The binder covers a mostly helical patch on a HEPN domain-containing protein from Bacteroidales, where aromatic and aliphatic side chains lie among charged groups and loop residues. Every structure and every change in binding described here comes from prediction, not from measurement.

The target: MRQENGSVRKLRELLDDKIAAVESVMRKGLESASTDYCRFFEWKAAYLYKGELLRGHYRLLRNKVGRTDDVEDLKRYFGDIARYHKERLASGRPAGSGAHPMADTCHALSLECSRQVLKDCLEFSRLLSIGQPEQDVKEENGQPVKHRTNGLKR

The starting binder, our running best as we begin: MDEEIKKFLEENPVLDVDDPDEIFKKFFKFMDKLEESDMSLETKIEALDIQVQRLAKKFKKRGDEISLFKLGVYYVKFKKFLIEEDKKS

Backbone model:
């Protein structure tokens, strides 16, 4: 029997909305494309490429969030993803001897997506923490009080 | 189609393979050969536009949206590069 955590349910809905928004933009862009792809690319290509990358990232995140209501597991997962993207942004593109110089263009766009995913993962972790105030109250009733250290509570 | 462009496209095929990674390797070679050629800027852009339209149609027909958008990013950057290099001449 599935137990539904309210904060995790809200996160699933948020990710569904983000996926739907990106897919809607991409579908509308492709529907507006004429048979003159060169003109279409000059207006839309970078935006749509980043959109496709973000859709992939959001789908991966949504798959994980869909499999569990364990808030601490999810926060650890988002922390791992955030760390991966922090390291990617700090190092830049791995040295690829023989890589064609034009490949750097798509790499730069993928780094912009990494910045967005990093920001999102930190936000998702905060949203999961805000949704847990009931646990702190129970500990105050019978046990030594722990301060709520996540800014909103204070 | 200009005979000069037709010959260039025939000598520098990109669509004789199916794997997107191999297609882009050939497209990069096509761009290098286009840059090295002594064709006018206008002729180079026309040849580029024709090849990009062919590639875009193939990726669209396959539903390969990531390759379609990647192609567009490369097209815009390379076209800008050709224009800027011509100004130096």

## D49M and K79E

Is the D49M/K79E mutant predicted to hold the target as well as before? No, far less well, and we discard it. The binder's Asp49, in helix 3, rests against target Cys38, while its Lys79, in helix 4, forms a salt bridge with target Glu42. The mutant cannot be placed reliably, so its contacts are unknown. Turning an attractive charge pair into a repulsive one is a plausible cause, but the swaps are not separated.

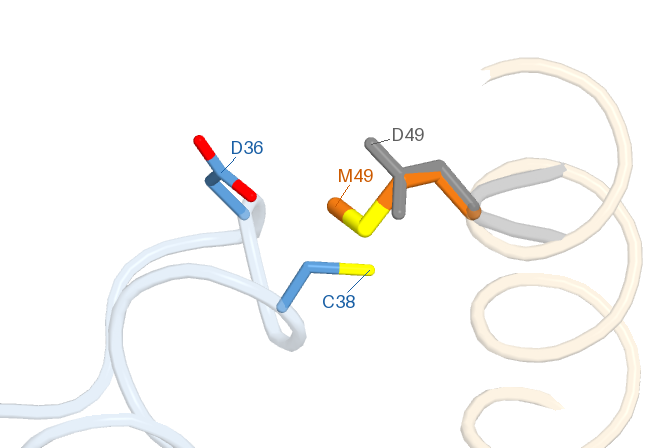
D49M, overlaid on the earlier pose near target Asp36 and Cys38, with the old side chain gray, the new one orange and target residues blue. The close-ups each come from a single predicted structure, whose polar contacts are dashed; a bond that most other predictions lack is treated as absent in the text.

## V76T and K77A

Would V76T with K77A be expected to bind less well than the running best? Yes, much less well. In helix 4, the binder's Val76 touches target Phe41 and Glu42, and its Lys77 lies along target Met102 and Thr105. Threonine brings a hydroxyl to a greasy contact, and alanine removes reach. Either might matter, but no trustworthy complex emerges, and both are dropped.

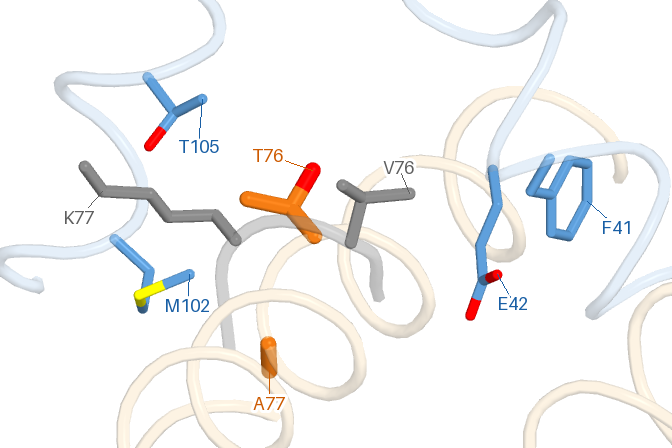
V76T and K77A, overlaid on the earlier pose, with target Phe41, Glu42, Met102 and Thr105.

## G72L and V73W

If you tried G72L with V73W, what would you anticipate? A steep predicted decline, so neither stays. The binder's Gly72 just grazes target Phe41 and Ala45, and its Val73 nestles among target Ala45, Ala46, Tyr49, Thr105, Cys106 and Leu109. The mutant's position is uncertain, but so much added bulk probably keeps helix 4 from seating.

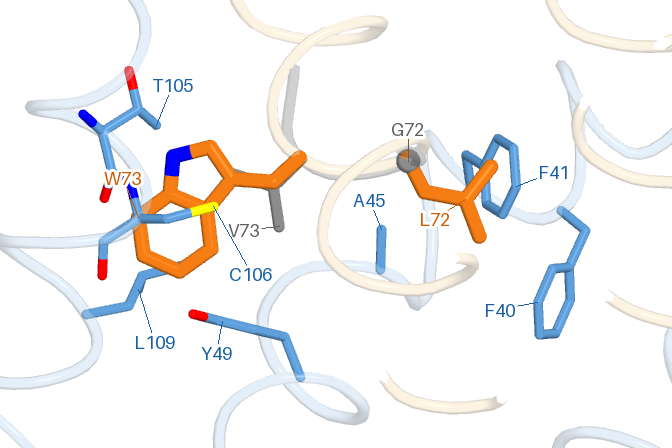
G72L and V73W, overlaid on the earlier pose, with target Phe41, Ala45, Tyr49 and Cys106.

## Q53H and Y74F

Does the Q53H/Y74F mutant hold on as well in the prediction? No, less well, and we set it aside. The binder's Gln53, in helix 3, hydrogen-bonds to target Asp36 and the backbone of Tyr37, and touches Cys38; histidine merely leans on Tyr37. The binder's Phe74 keeps tyrosine's contacts with target Met102, Ala103 and Cys106, but lacks its hydroxyl. We cannot tell which loss matters.

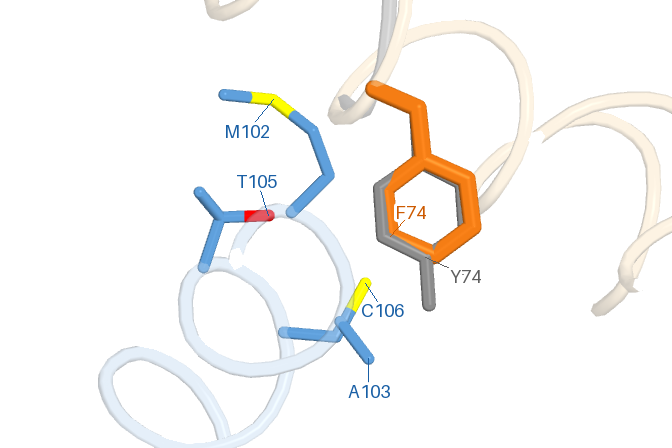
Y74F beside target Met102, Ala103, Thr105 and Cys106.

## E65R

Would E65R be predicted to bind less well than the running best? No, it would bind better, and it becomes the running best. The binder's Glu65, in helix 4, touches target Leu30 but sits near another negative charge, target Glu52. Arginine keeps the Leu30 contact and forms a salt bridge with Glu52. Trading repulsion for attraction apparently outweighs having the target's positive Arg55 nearby.

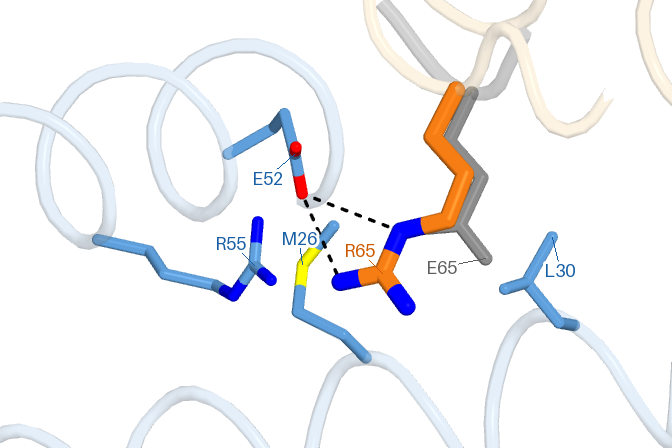
E65R with target Met26, Leu30, Glu52 and Arg55.

## G72S

What would you anticipate from G72S? A predicted decline, so glycine stays. Serine presses on target Phe41 and Ala45, which glycine only brushes, while the binder's Val76 loses Phe41 and its Asp32 lies less snugly on target His100. Despite new contacts elsewhere, even this small polar side chain seems to crowd the fit.

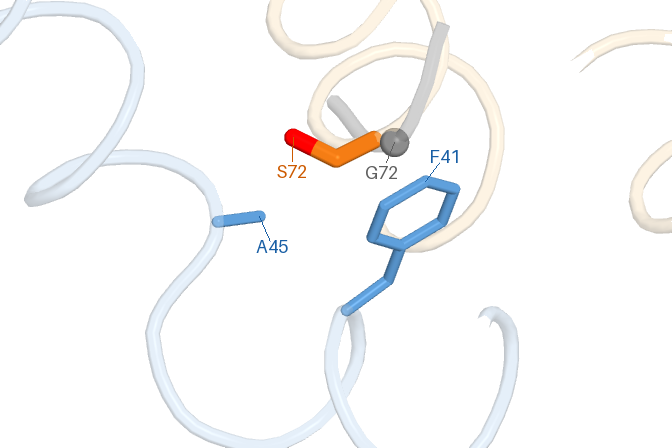
G72S facing target Phe41 and Ala45.

## D32N and V73I

Is the D32N/V73I mutant modelled to hold on as well as before? No, far less well, and both are discarded. The binder's Asp32, in helix 2, hydrogen-bonds to target His100, which asparagine hardly reaches. The binder's Ile73 keeps most of valine's neighbours but loses target Leu109. A broken polar anchor, an overfilled pocket or both could be responsible.

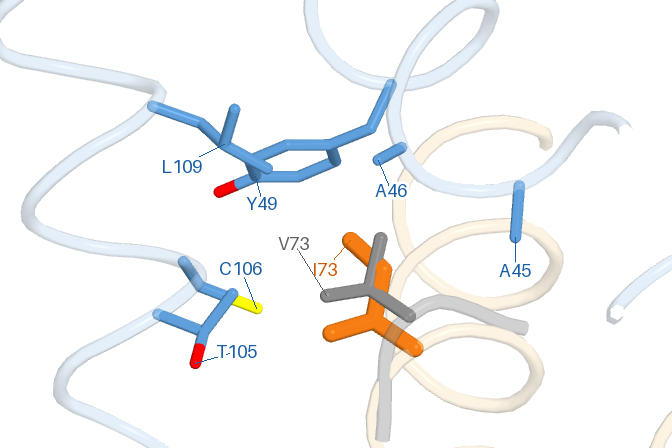
V73I among target Ala45, Ala46, Tyr49, Thr105, Cys106 and Leu109.

## I66L

Would I66L be expected to bind less well than the running best? No, about as well, and we keep isoleucine. At this helix 4 position, both side chains lie against target Tyr49, Glu52 and Leu53. They share size and greasiness, and the different branching seems unimportant here.

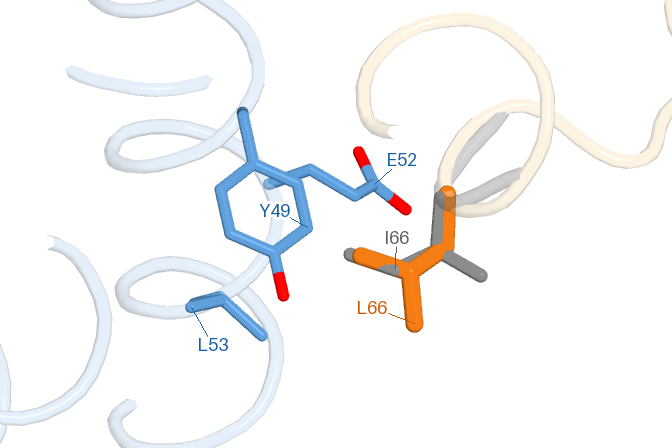
I66L beside target Tyr49, Glu52 and Leu53.

## K57E and F78M

What would you anticipate from K57E with F78M? Essentially no predicted change, so neither is adopted. The binder's Glu57 settles on target Tyr37 and its Met78 on target Met102, where the old side chains only skim. Meanwhile, the binder's Gln53 trades its hydrogen bond to target Asp36 for one to the backbone of Thr35. Closer contact at these margins brings no net gain.

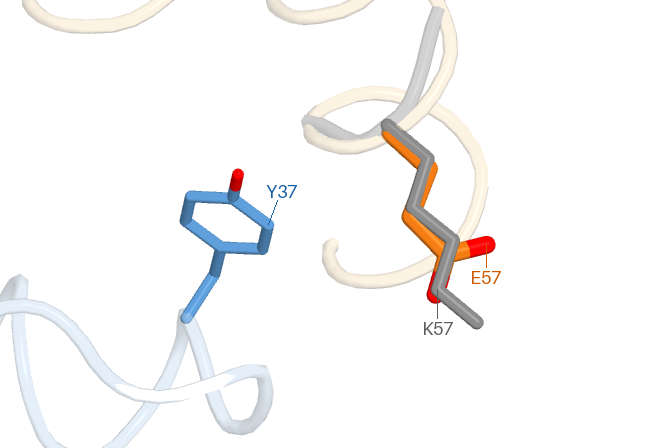
K57E next to target Tyr37.

## Q53E and L71V

Is the Q53E/L71V mutant predicted to hold on as well as before? Yes, and even better, so both swaps join the running best. The binder's Glu53 gives up glutamine's hydrogen bond to target Asp36 and sits near that like charge, but now bonds to the backbone of target Cys38 as well as Tyr37. A carboxylate suits backbone NH groups, which may help. In helix 4, the binder's Val71 draws back from target Phe41, which leucine touches. Neither swap can claim the gain alone.

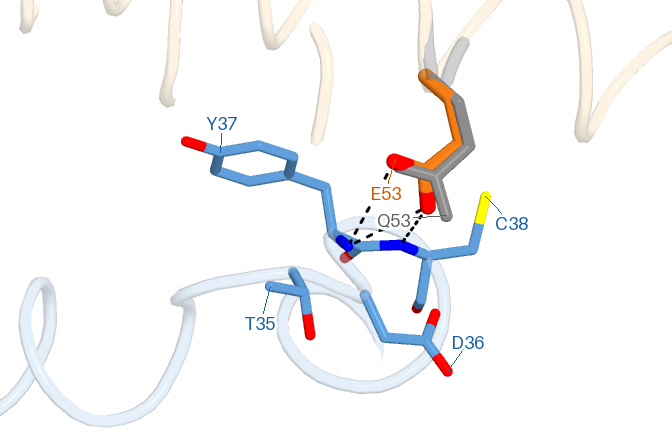
Q53E with target Thr35, Asp36, Tyr37 and Cys38.

## A56F and F69I

Would A56F with F69I be computed to bind less well than the running best? Yes, less well, and we drop both. The binder's Ala56 fits against target Tyr37 and Phe41; phenylalanine keeps only Phe41, and the binder's Asp49 and Val52 lose their target contacts, as though helix 3 were wedged away. The binder's Ile69 still meets target Leu30, Leu48, Tyr49 and Glu52, but misses Met26, which the longer phenylalanine reaches.

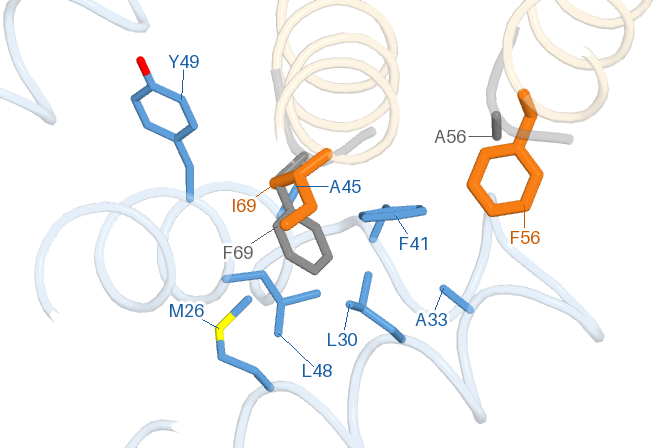
A56F and F69I with target Met26, Leu30, Phe41, Leu48 and Tyr49.

## I66E and K77Y

What would you anticipate from I66E with K77Y? Essentially no change in predicted binding, and the running best stands. The binder's Glu66 all but leaves target Tyr49, Glu52 and Leu53, and its Tyr77 keeps target Thr105 but loses Met102. Both positions appear forgiving, unless the effects cancel.

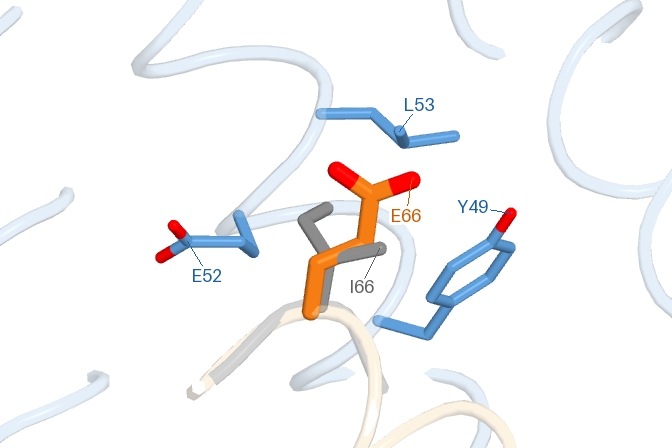
I66E near target Tyr49, Glu52 and Leu53.

## I66L on the current binder

With Glu53 and Val71 now in the binder, is I66L predicted to hold on as well? Yes, just as well, and again it is not adopted. Leucine once more matches isoleucine's contacts with target Tyr49, Glu52 and Leu53.

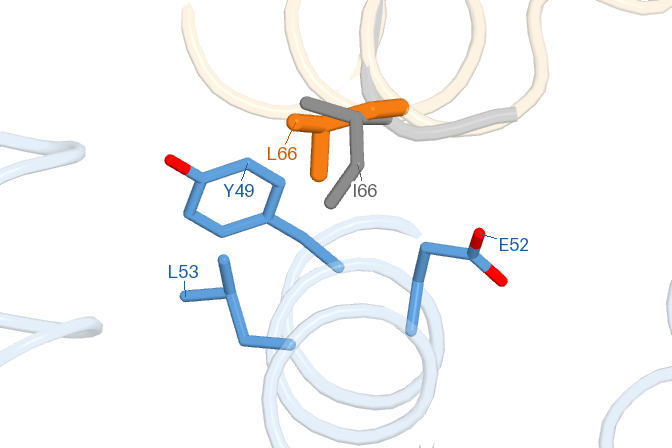
I66L with target Tyr49, Glu52 and Leu53.

## L68F and K77A

Would L68F with K77A be expected to bind less well than the running best? No, it would bind better, and both are carried forward. In helix 4, the binder's Phe68 keeps leucine's contacts with target Tyr37 and Phe41 and adds Phe40, which the binder's Phe69 now reaches too. The binder's Ala77 keeps target Thr105 and gives up Met102.

A ring joining an aromatic cluster is an appealing explanation, though neither swap is tested alone. Since K77A is tolerated here, suspicion for the earlier V76T/K77A decline shifts toward V76T.

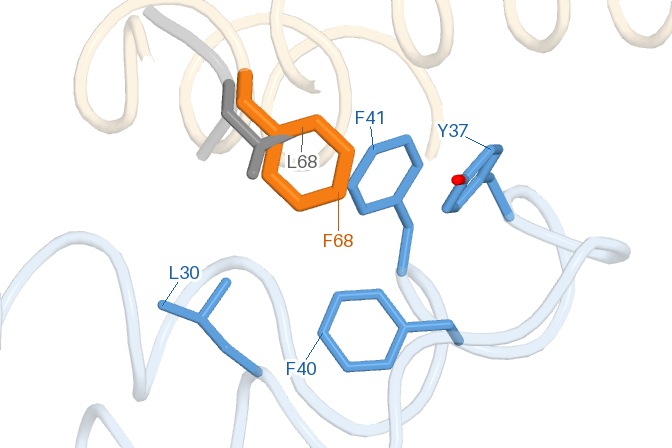
L68F with target Leu30, Tyr37, Phe40 and Phe41.

## E53Y

What would you anticipate from E53Y? Essentially no predicted change, so glutamate stays. Tyrosine touches only target Tyr37, giving up the backbone hydrogen bonds but also the repulsion from target Asp36, while the binder's Tyr75 regains target Phe41. These effects may balance, and those hydrogen bonds look replaceable.

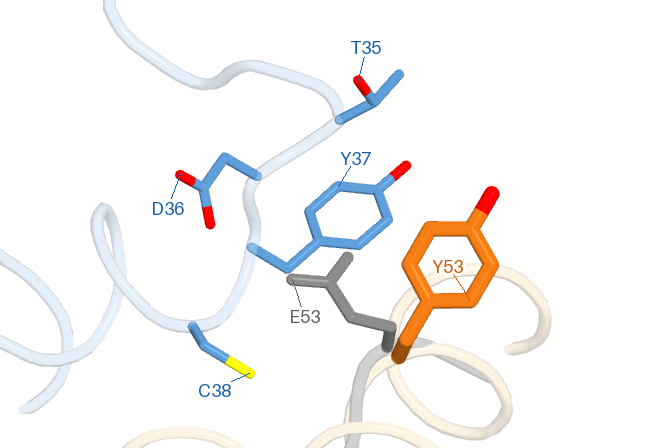
E53Y with target Thr35, Asp36, Tyr37 and Cys38.

## I66V and V73I

Is the I66V/V73I mutant modelled to hold on as well as before? No, less well, and it is set aside. The binder's Val66 retreats from target Tyr49 and Glu52, while its Ile73 keeps valine's contacts and adds target Ala46. The contacts alone don't explain this. Still, position 66 has been forgiving, and every mutant enlarging position 73 declines, so crowding there is the likelier cause.

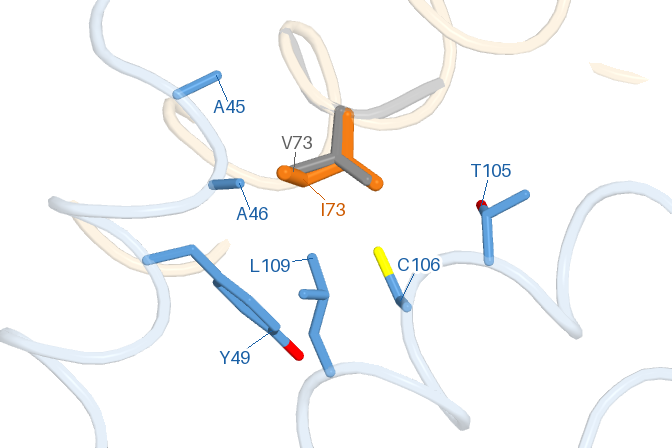
V73I surrounded by target Ala45, Ala46, Tyr49, Thr105, Cys106 and Leu109.

## V52A

Would V52A be predicted to bind less well than the running best? No, about as well, and valine stays. The binder's Val52, in helix 3, touches target Cys38 and Phe41, whereas alanine only brushes Cys38. The binder's Val71 and Tyr75 pick up contact with Phe41, perhaps compensating.

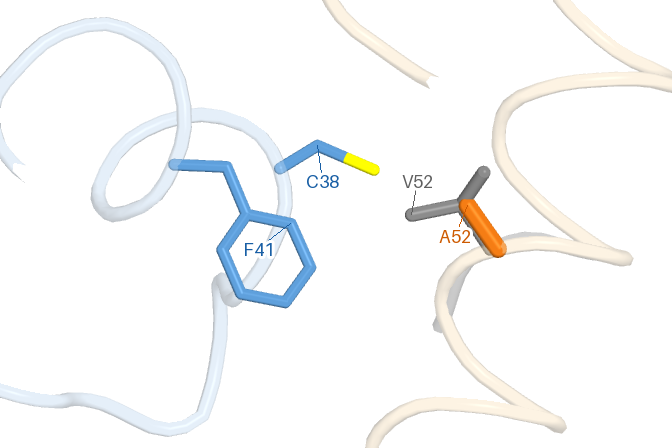
V52A near target Cys38 and Phe41.

## What this target wants

The best design overall carries Q53E, E65R, L68F, L71V and K77A. It is predicted to bind far better than the start, with a confidently modelled interface.

Its sequence: MDEEIKKFLEENPVLDVDDPDEIFKKFFKFMDKLEESDMSLETKIEALDIQVERLAKKFKKRGDRISFFKVGVYYVAFKKFLIEEDKKS

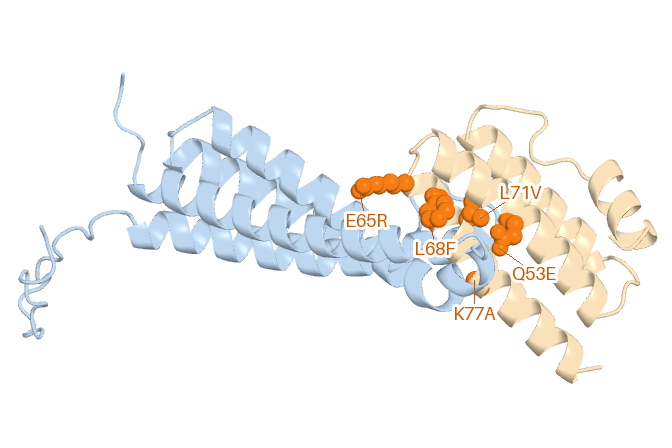
The final complex, target pale blue and binder pale orange, with side chains that differ from the start as orange spheres.

The predictions favor a binder whose helix 4 carries the interface, with large rings where there is room and small residues where the fit is close. That means phenylalanine at binder positions 68 and 69, against target Tyr37, Phe40, Phe41 and Leu30, with glycine at 72, valine at 73 and 76, and alanine at 56 in helix 3.

Around that core, they favor a positive binder residue 65 facing target Glu52, and retaining binder Lys79 opposite target Glu42 and binder Asp32 at target His100. Binder positions 52, 53, 57, 66, 77 and 78 allow some variety.

They argue against bulk at binder positions 56, 72 and 73, a polar residue at 76, and acids facing the target's glutamates. Only the preferences at 65 and 72 are shown by single swaps; the others are inferred from paired ones.